Target, a putative PIN-family toxin component of a toxin-antitoxin system from Desulfovibrionales: MTKAERFVIDSNVLISAALRASGPPAGLLEALHRSTAVLLFSHETQAELVSRLMKNKFDRYVSVPMRQRFLAQLDAVSEYVPIVNRPMGCRDPEDDIFLETAVNGNADCLITGDKDLLAMHPFQGIPILLPAQGLMLFFSG

Starting minibinder (73 residues): SKDYVKIYDYMQDRVKERHGLSDDEADEALYEIFAEVFDAGPDSWKDVLFEELIEELGMSEEEARDVVEALAQ

Computed backbone of the complex, before any changes:
């Protein structure tokens, strides 16, 4: 098995992992942190995550300091990839930045729960997988 | 490219059939299995997965071995 090393993870998956300590999003993140894998961000995908995760509506679930710690932990395993906001063909154009980040970053995998993105699998040879499917990539260590 | 989407789909179909689950319920069940397999570590994951494929998905020993070998490649 070729080891998957370079991951783009959609904001909803990361937000879910930040809000719940268990379940597929959190489990995948734990596996990623225990491996040599890197998390690919563009400025645009990172900005979307920060903007959404730091909204006041999450204050009653996870404190601001804890959400900031979560972002710092992600940053520790992140690599930045430049994009130019090119259309990629998503049904929701706001999702194009994840595909462009994956293509420009030579991602081994894009992780999402979004059925519209999953239906585009494989995108230019890049697998688009559910978090639980992604966890299989880490069974061997 | 790897066929782990196809391997996953095969497992999803089997757990749905065995337990009468929806797609979402099957994904949850598979996640619980996969979390246990991952937690077993690199020396034990094959044995743990093999047992779960038989017990929870109703696979024959031959089918379970084929799935484990495919994921181990």

The site centered on a largely hydrophobic target helix bearing Ala132, Leu135, Met136 and Phe139, alongside a second helical stretch bearing Pro24, Ala31 and Arg34. The binder met it mainly through aromatic side chains: Tyr4 and Tyr8 in helix 1, Tyr31, Phe34 and Phe38 in helix 2, and Trp45 in helix 3. All structures and binding effects were evaluated in silico, not measured.

## Variant 1

Leucine was placed at both Tyr8 and Phe38, and valine at Tyr31. Tyr8 had touched target Ala132, Gln133 and Met136; Tyr31, target Gly23, Pro24 and Leu135; and Phe38, target Ala31, Arg34, Leu135, Phe138 and Phe139. Predicted affinity was far lower than at the start, with no reliable binding mode. Losing three rings probably removed too much packing surface.

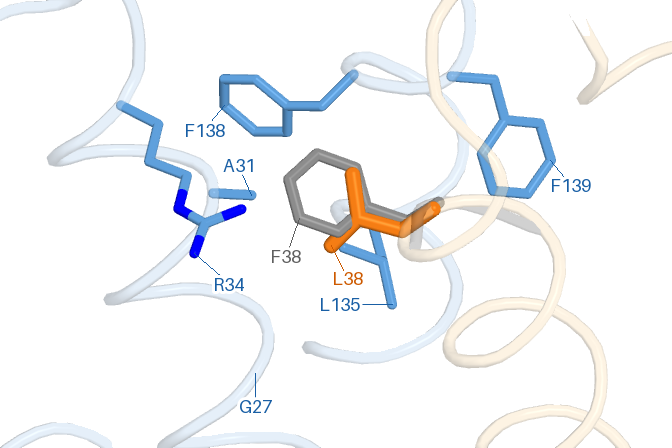
Leucine (orange) in place of Phe38 (gray), overlaid on the earlier pose, with target residues including Ala31, Leu135 and Phe138 (blue). Dashes in these pictures mark polar contacts in a single prediction; the text goes by what most predictions agree on, which may be fewer bonds.

## Variant 2

Methionine replaced Phe34 and Phe38, and phenylalanine replaced Val37. All three had contacted target Phe139, with Phe34 also covering target Ala132, Leu135 and Met136. Computed binding went down sharply, and the binder could not be placed with confidence. Flexible methionine may have filled the position 38 site poorly, or the new ring may have crowded target Phe139.

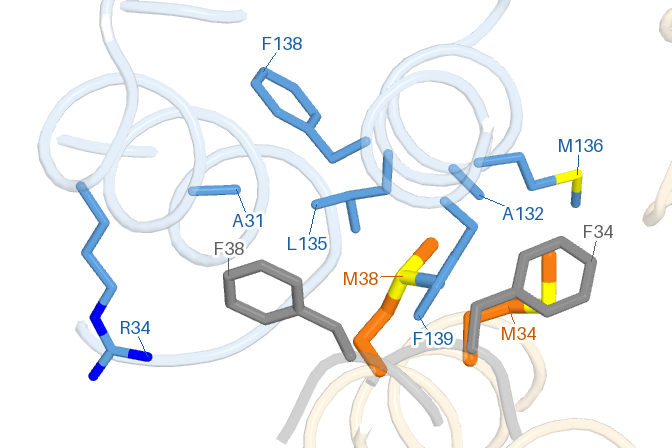
Methionine in place of Phe34 and Phe38, with target Leu135, Met136, Phe138 and Phe139.

## Variant 3

This variant had tyrosine in place of Phe38, which lay against target Leu135 and Phe138, and arginine in place of Asp39, which had no stable contact. The predicted effect was strongly positive, making this the best design so far. Tyr38 packed against target Ala26, Ala31, Leu135 and Phe138, and Arg39 reached target Ala26. Keeping the ring while removing a negative charge near target Glu30 may have helped, though the two contributions were not separated.

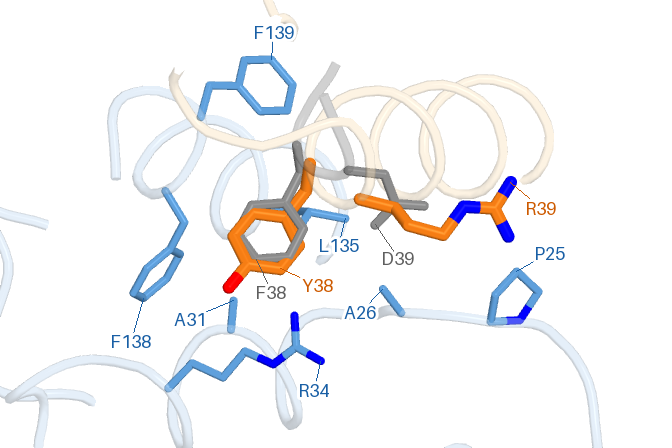
Tyrosine and arginine in place of Phe38 and Asp39, with target Ala26, Ala31, Leu135 and Phe138.

## Variant 4

Aspartate replaced Ser1, tryptophan Ala35, and glutamine Trp45. Ser1 had no lasting contact, Ala35 grazed target Pro25, Ala26 and Leu135, and Trp45 rested on target Phe139 and Ser140. The set was predicted to be highly deleterious. The binder shifted, with Trp35 meeting target Gly27, Glu30 and Leu135, and Gln45 hydrogen-bonding to target Ser140. Those bonds may not have compensated for the lost ring, or Trp35 may have been too bulky.

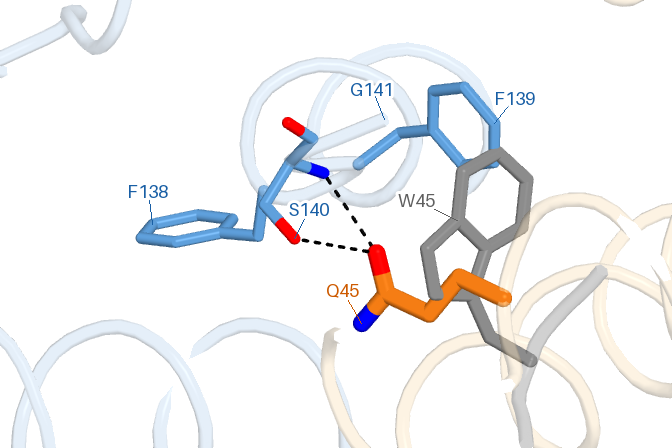
Glutamine in place of Trp45, with target Phe139 and Ser140.

## Variant 5

Phenylalanine replaced Tyr31, which hydrogen-bonded to the backbone of target Leu28, and asparagine replaced Leu71, which packed against target Met136. Predicted affinity was much lower. Phe31 kept the ring's packing but could not form the hydrogen bond, and Asn71 only brushed target Met136 and Phe139. Either the missing hydroxyl or the polar amide beside a hydrophobic patch could account for the loss.

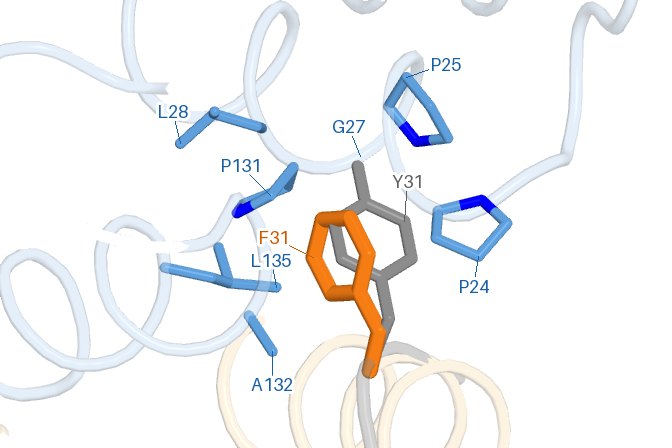
Phenylalanine in place of Tyr31, with target Pro24, Leu28, Pro131 and Leu135.

## Variant 6

Alanine replaced Tyr8 and Val37, and tyrosine replaced Phe34. Tyr8 had spanned target Leu130, Ala132, Gln133 and Met136, while the other two shared target Phe139. Computed binding fell steeply. In a shifted pose, Ala8 touched only target Gln133, and Tyr34 lacked the former contact with target Leu135. Reduced coverage of the hydrophobic helix was a likely cause.

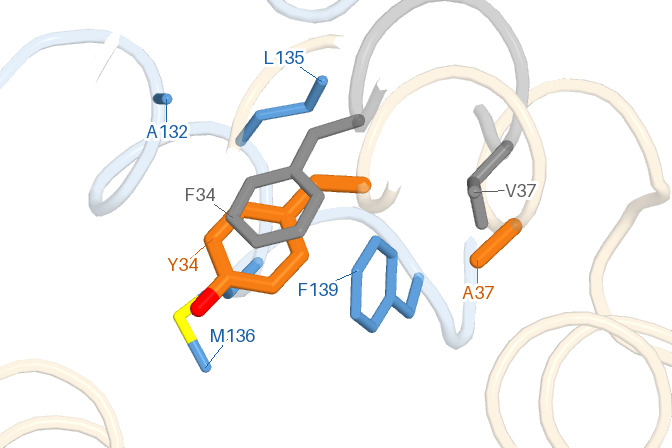
Tyrosine and alanine in place of Phe34 and Val37, with target Leu135, Met136 and Phe139.

## Variant 7

Leucine replaced Phe34, tyrosine Ala35, and threonine Ser60. Phe34 had covered the central target helix, Ala35 had made only glancing contacts, and Ser60 none that persisted. Predicted affinity was higher, and this became the best design so far. Leu34 retained target Met136 and Phe139, while Tyr35 packed against target Gly27, Glu30 and Leu135 and hydrogen-bonded to Glu30. Arg39 now formed a salt bridge with target Glu30, and Tyr31 bonded to the backbone of target Gly23. Filling the space beside position 35 plausibly outweighed the smaller side chain at 34.

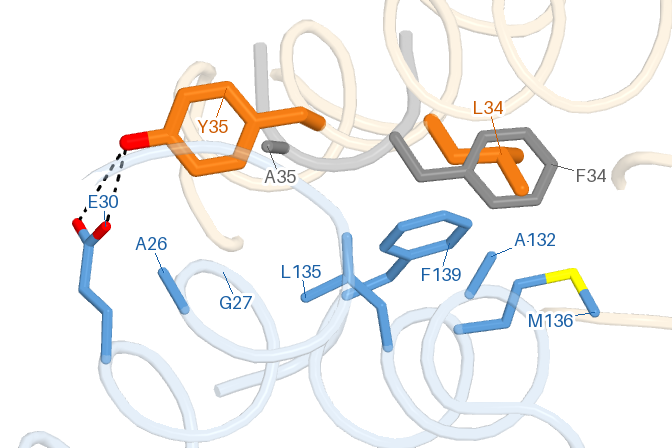
Leucine and tyrosine in place of Phe34 and Ala35, with target Gly27, Glu30, Leu135 and Met136.

## Variant 8

Glutamine replaced Glu32, which had no stable contact; glutamate replaced Tyr35, a partner of target Glu30; and alanine replaced Val37, which touched target Phe139. The predicted effect was negative. Glu35 formed a salt bridge with target Arg20 but left target Glu30 and Leu135, while Ala37 still reached target Phe139. The new ion pair apparently did not make up for the lost packing.

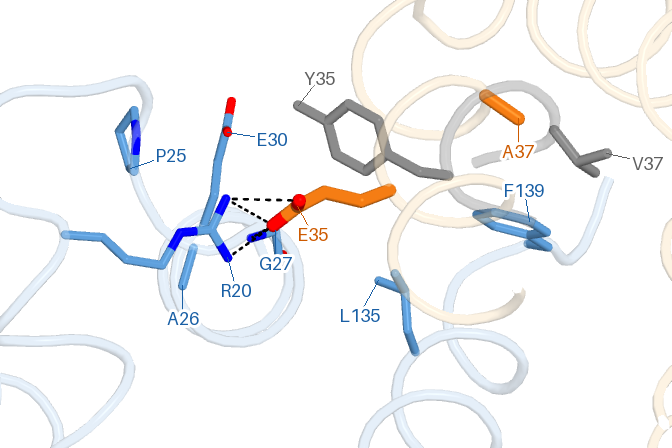
Glutamate and alanine in place of Tyr35 and Val37, with target Arg20, Glu30 and Phe139.

## Variant 9

Glutamine replaced Val5, glycine Leu34, and phenylalanine Tyr35. The original residues had contacted target His121, Met136 and Glu30, respectively, among others. Computed binding went down greatly, and no dependable pose emerged. Glycine may have both emptied a central hydrophobic position and destabilized helix 2.

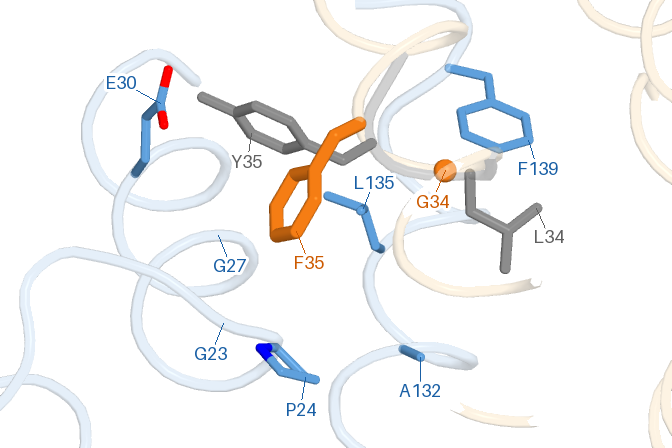
Glycine and phenylalanine in place of Leu34 and Tyr35, overlaid on the earlier pose, with target Glu30, Leu135 and Phe139.

## Variant 10

Arginine replaced Tyr4, glutamine Tyr31, and glutamate Gly41. Tyr4 had packed against target Met136 and Leu137, Tyr31 had bonded to target Gly23, and Gly41 had skimmed target Phe139. These replacements were predicted to be strongly deleterious. The binder moved, and although Arg4 kept its predecessor's partners, Gln31 touched only target Ala132 and Tyr35 lost target Glu30. This suggested that Tyr31 helped to position helix 2.

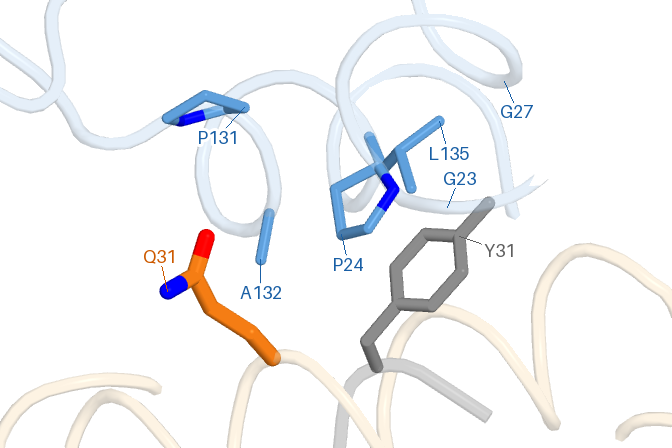
Glutamine in place of Tyr31, with target Gly23, Pro24, Ala132 and Leu135.

## Variant 11

Isoleucine replaced Val5, phenylalanine Tyr35, and arginine Pro42, whose target partners had included His121, Glu30 and Ser140, respectively. Predicted affinity was lower. All three positions kept their packing, and Ile5 added target Leu129, but Phe35 could not hydrogen-bond to target Glu30. The missing hydroxyl was the most evident explanation, although losing proline could also have loosened the binder's loop.

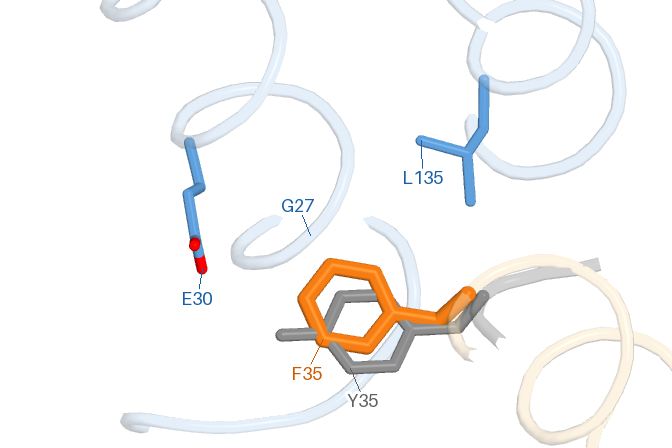
Phenylalanine in place of Tyr35, with target Gly27, Glu30 and Leu135.

## Variant 12

Methionine replaced Leu34, glutamate Arg39, and serine Gly41. Leu34 had touched target Met136 and Phe139, Arg39 had paired with target Glu30, and Gly41 had lain just within reach of target Phe139. The predicted effect was large and negative. Met34 kept both contacts, whereas Glu39 paired with target Arg34 but sat close to target Glu30. Repulsion between the glutamates probably contributed, as may the loss of Pro42 packing and a Trp45 hydrogen bond at target Ser140.

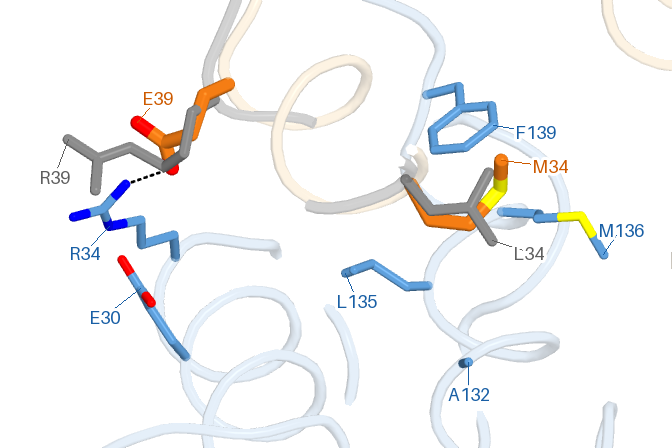
Methionine and glutamate in place of Leu34 and Arg39, with target Glu30, Arg34, Met136 and Phe139.

## Variant 13

Tryptophan replaced Tyr4, tyrosine Leu34, and asparagine Val37. Together, the original residues had covered target Met136, Leu137 and Phe139. Computed binding dropped markedly, leaving the binder's placement uncertain. Added bulk and polar groups may have fitted this nonpolar surface poorly.

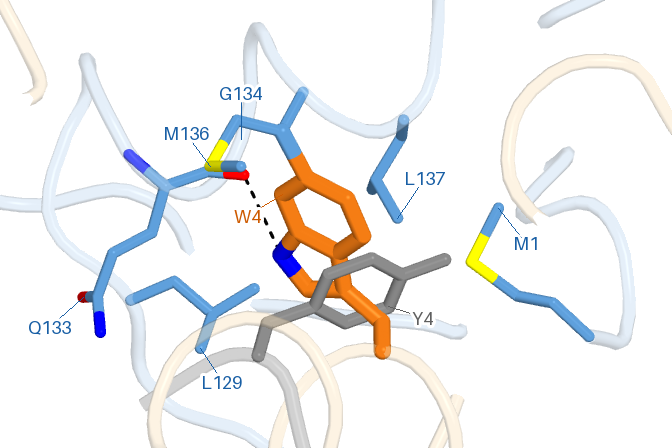
Tryptophan in place of Tyr4, with target Gln133, Met136 and Leu137.

## Variant 14

This variant carried glycine in place of Ser44 and alanine in place of Asp66, neither of which had a persistent target contact. The pair was predicted to be about neutral and was not carried forward. The new residues also stayed clear of the target, consistent with the lack of effect.

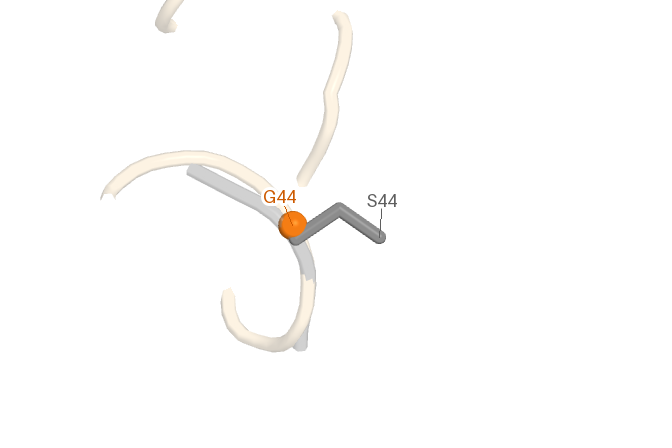
Glycine in place of Ser44, with no target residue close enough to show.

## Variant 15

Alanine replaced Lys6 and Asp27, and asparagine replaced Asp13. None had engaged the target consistently. The combination was predicted to be beneficial and became the best design so far. The new residues made no stable contacts either, so the interface did not explain the gain. Alanine's preference for helices or the reduced negative charge might have contributed.

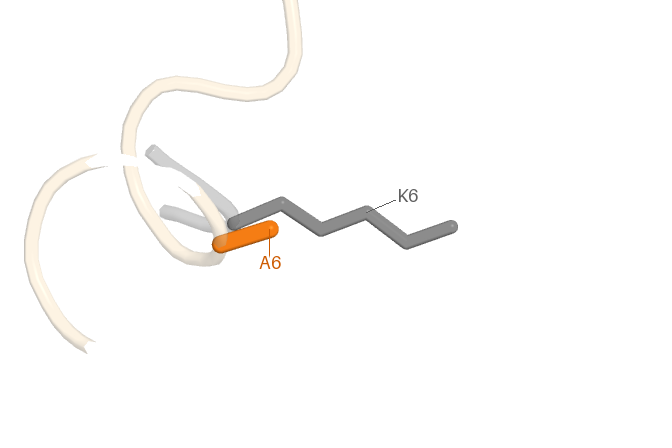
Alanine in place of Lys6, with no target residue close enough to show.

## Variant 16

Tryptophan replaced Tyr4 and tyrosine replaced Leu71, both of which had packed against target Met136. Predicted affinity was far lower. The larger residues kept the same partners, but Trp45 lost its hydrogen bond to target Ser140. Crowding around target Met136 was possible, though the contacts changed too little to explain so large a drop.

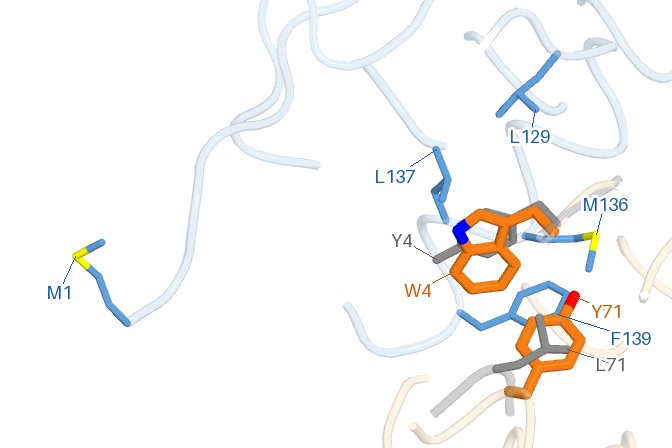
Tryptophan and tyrosine in place of Tyr4 and Leu71, with target Met136, Leu137 and Phe139.

## Final design and target preferences

Variant 15 was the best overall, combining its own replacements with those of variants 3 and 7. Its modelled interface was confident, and its predicted affinity was far higher than that of the starting design.

Final sequence: SKDYVAIYDYMQNRVKERHGLSDDEAAEALYEILYEVYRAGPDSWKDVLFEELIEELGMTEEEARDVVEALAQ

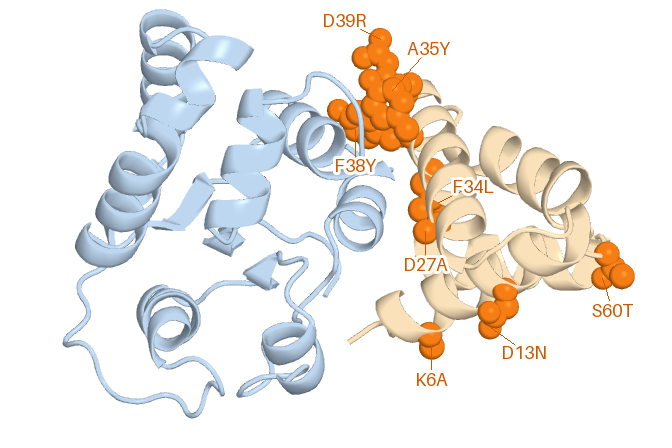
The final complex, with the target pale blue, the binder pale orange and side chains that differ from the start as orange spheres.

Because replacements were always made in groups, preferences at single positions remained inferences. The predictions favored a hydrophobic face over target Leu135, Met136, Phe138 and Phe139, supplied by aromatic Tyr4, Tyr8, Tyr38 and Trp45 and compact Leu34, Val37 and Leu71. At its edge, they favored tyrosines that both packed and hydrogen-bonded: Tyr31 to the target backbone and Tyr35 to target Glu30. Position 39, also beside target Glu30, appeared to suit arginine better than an acidic residue.

The predictions disfavored variants that removed the rings at binder positions 8, 31, 38 or 45, or the hydroxyls at 31 or 35. They also argued against glycine or tyrosine at 34, polar side chains at 37 or 71, and added bulk at 4 or 71.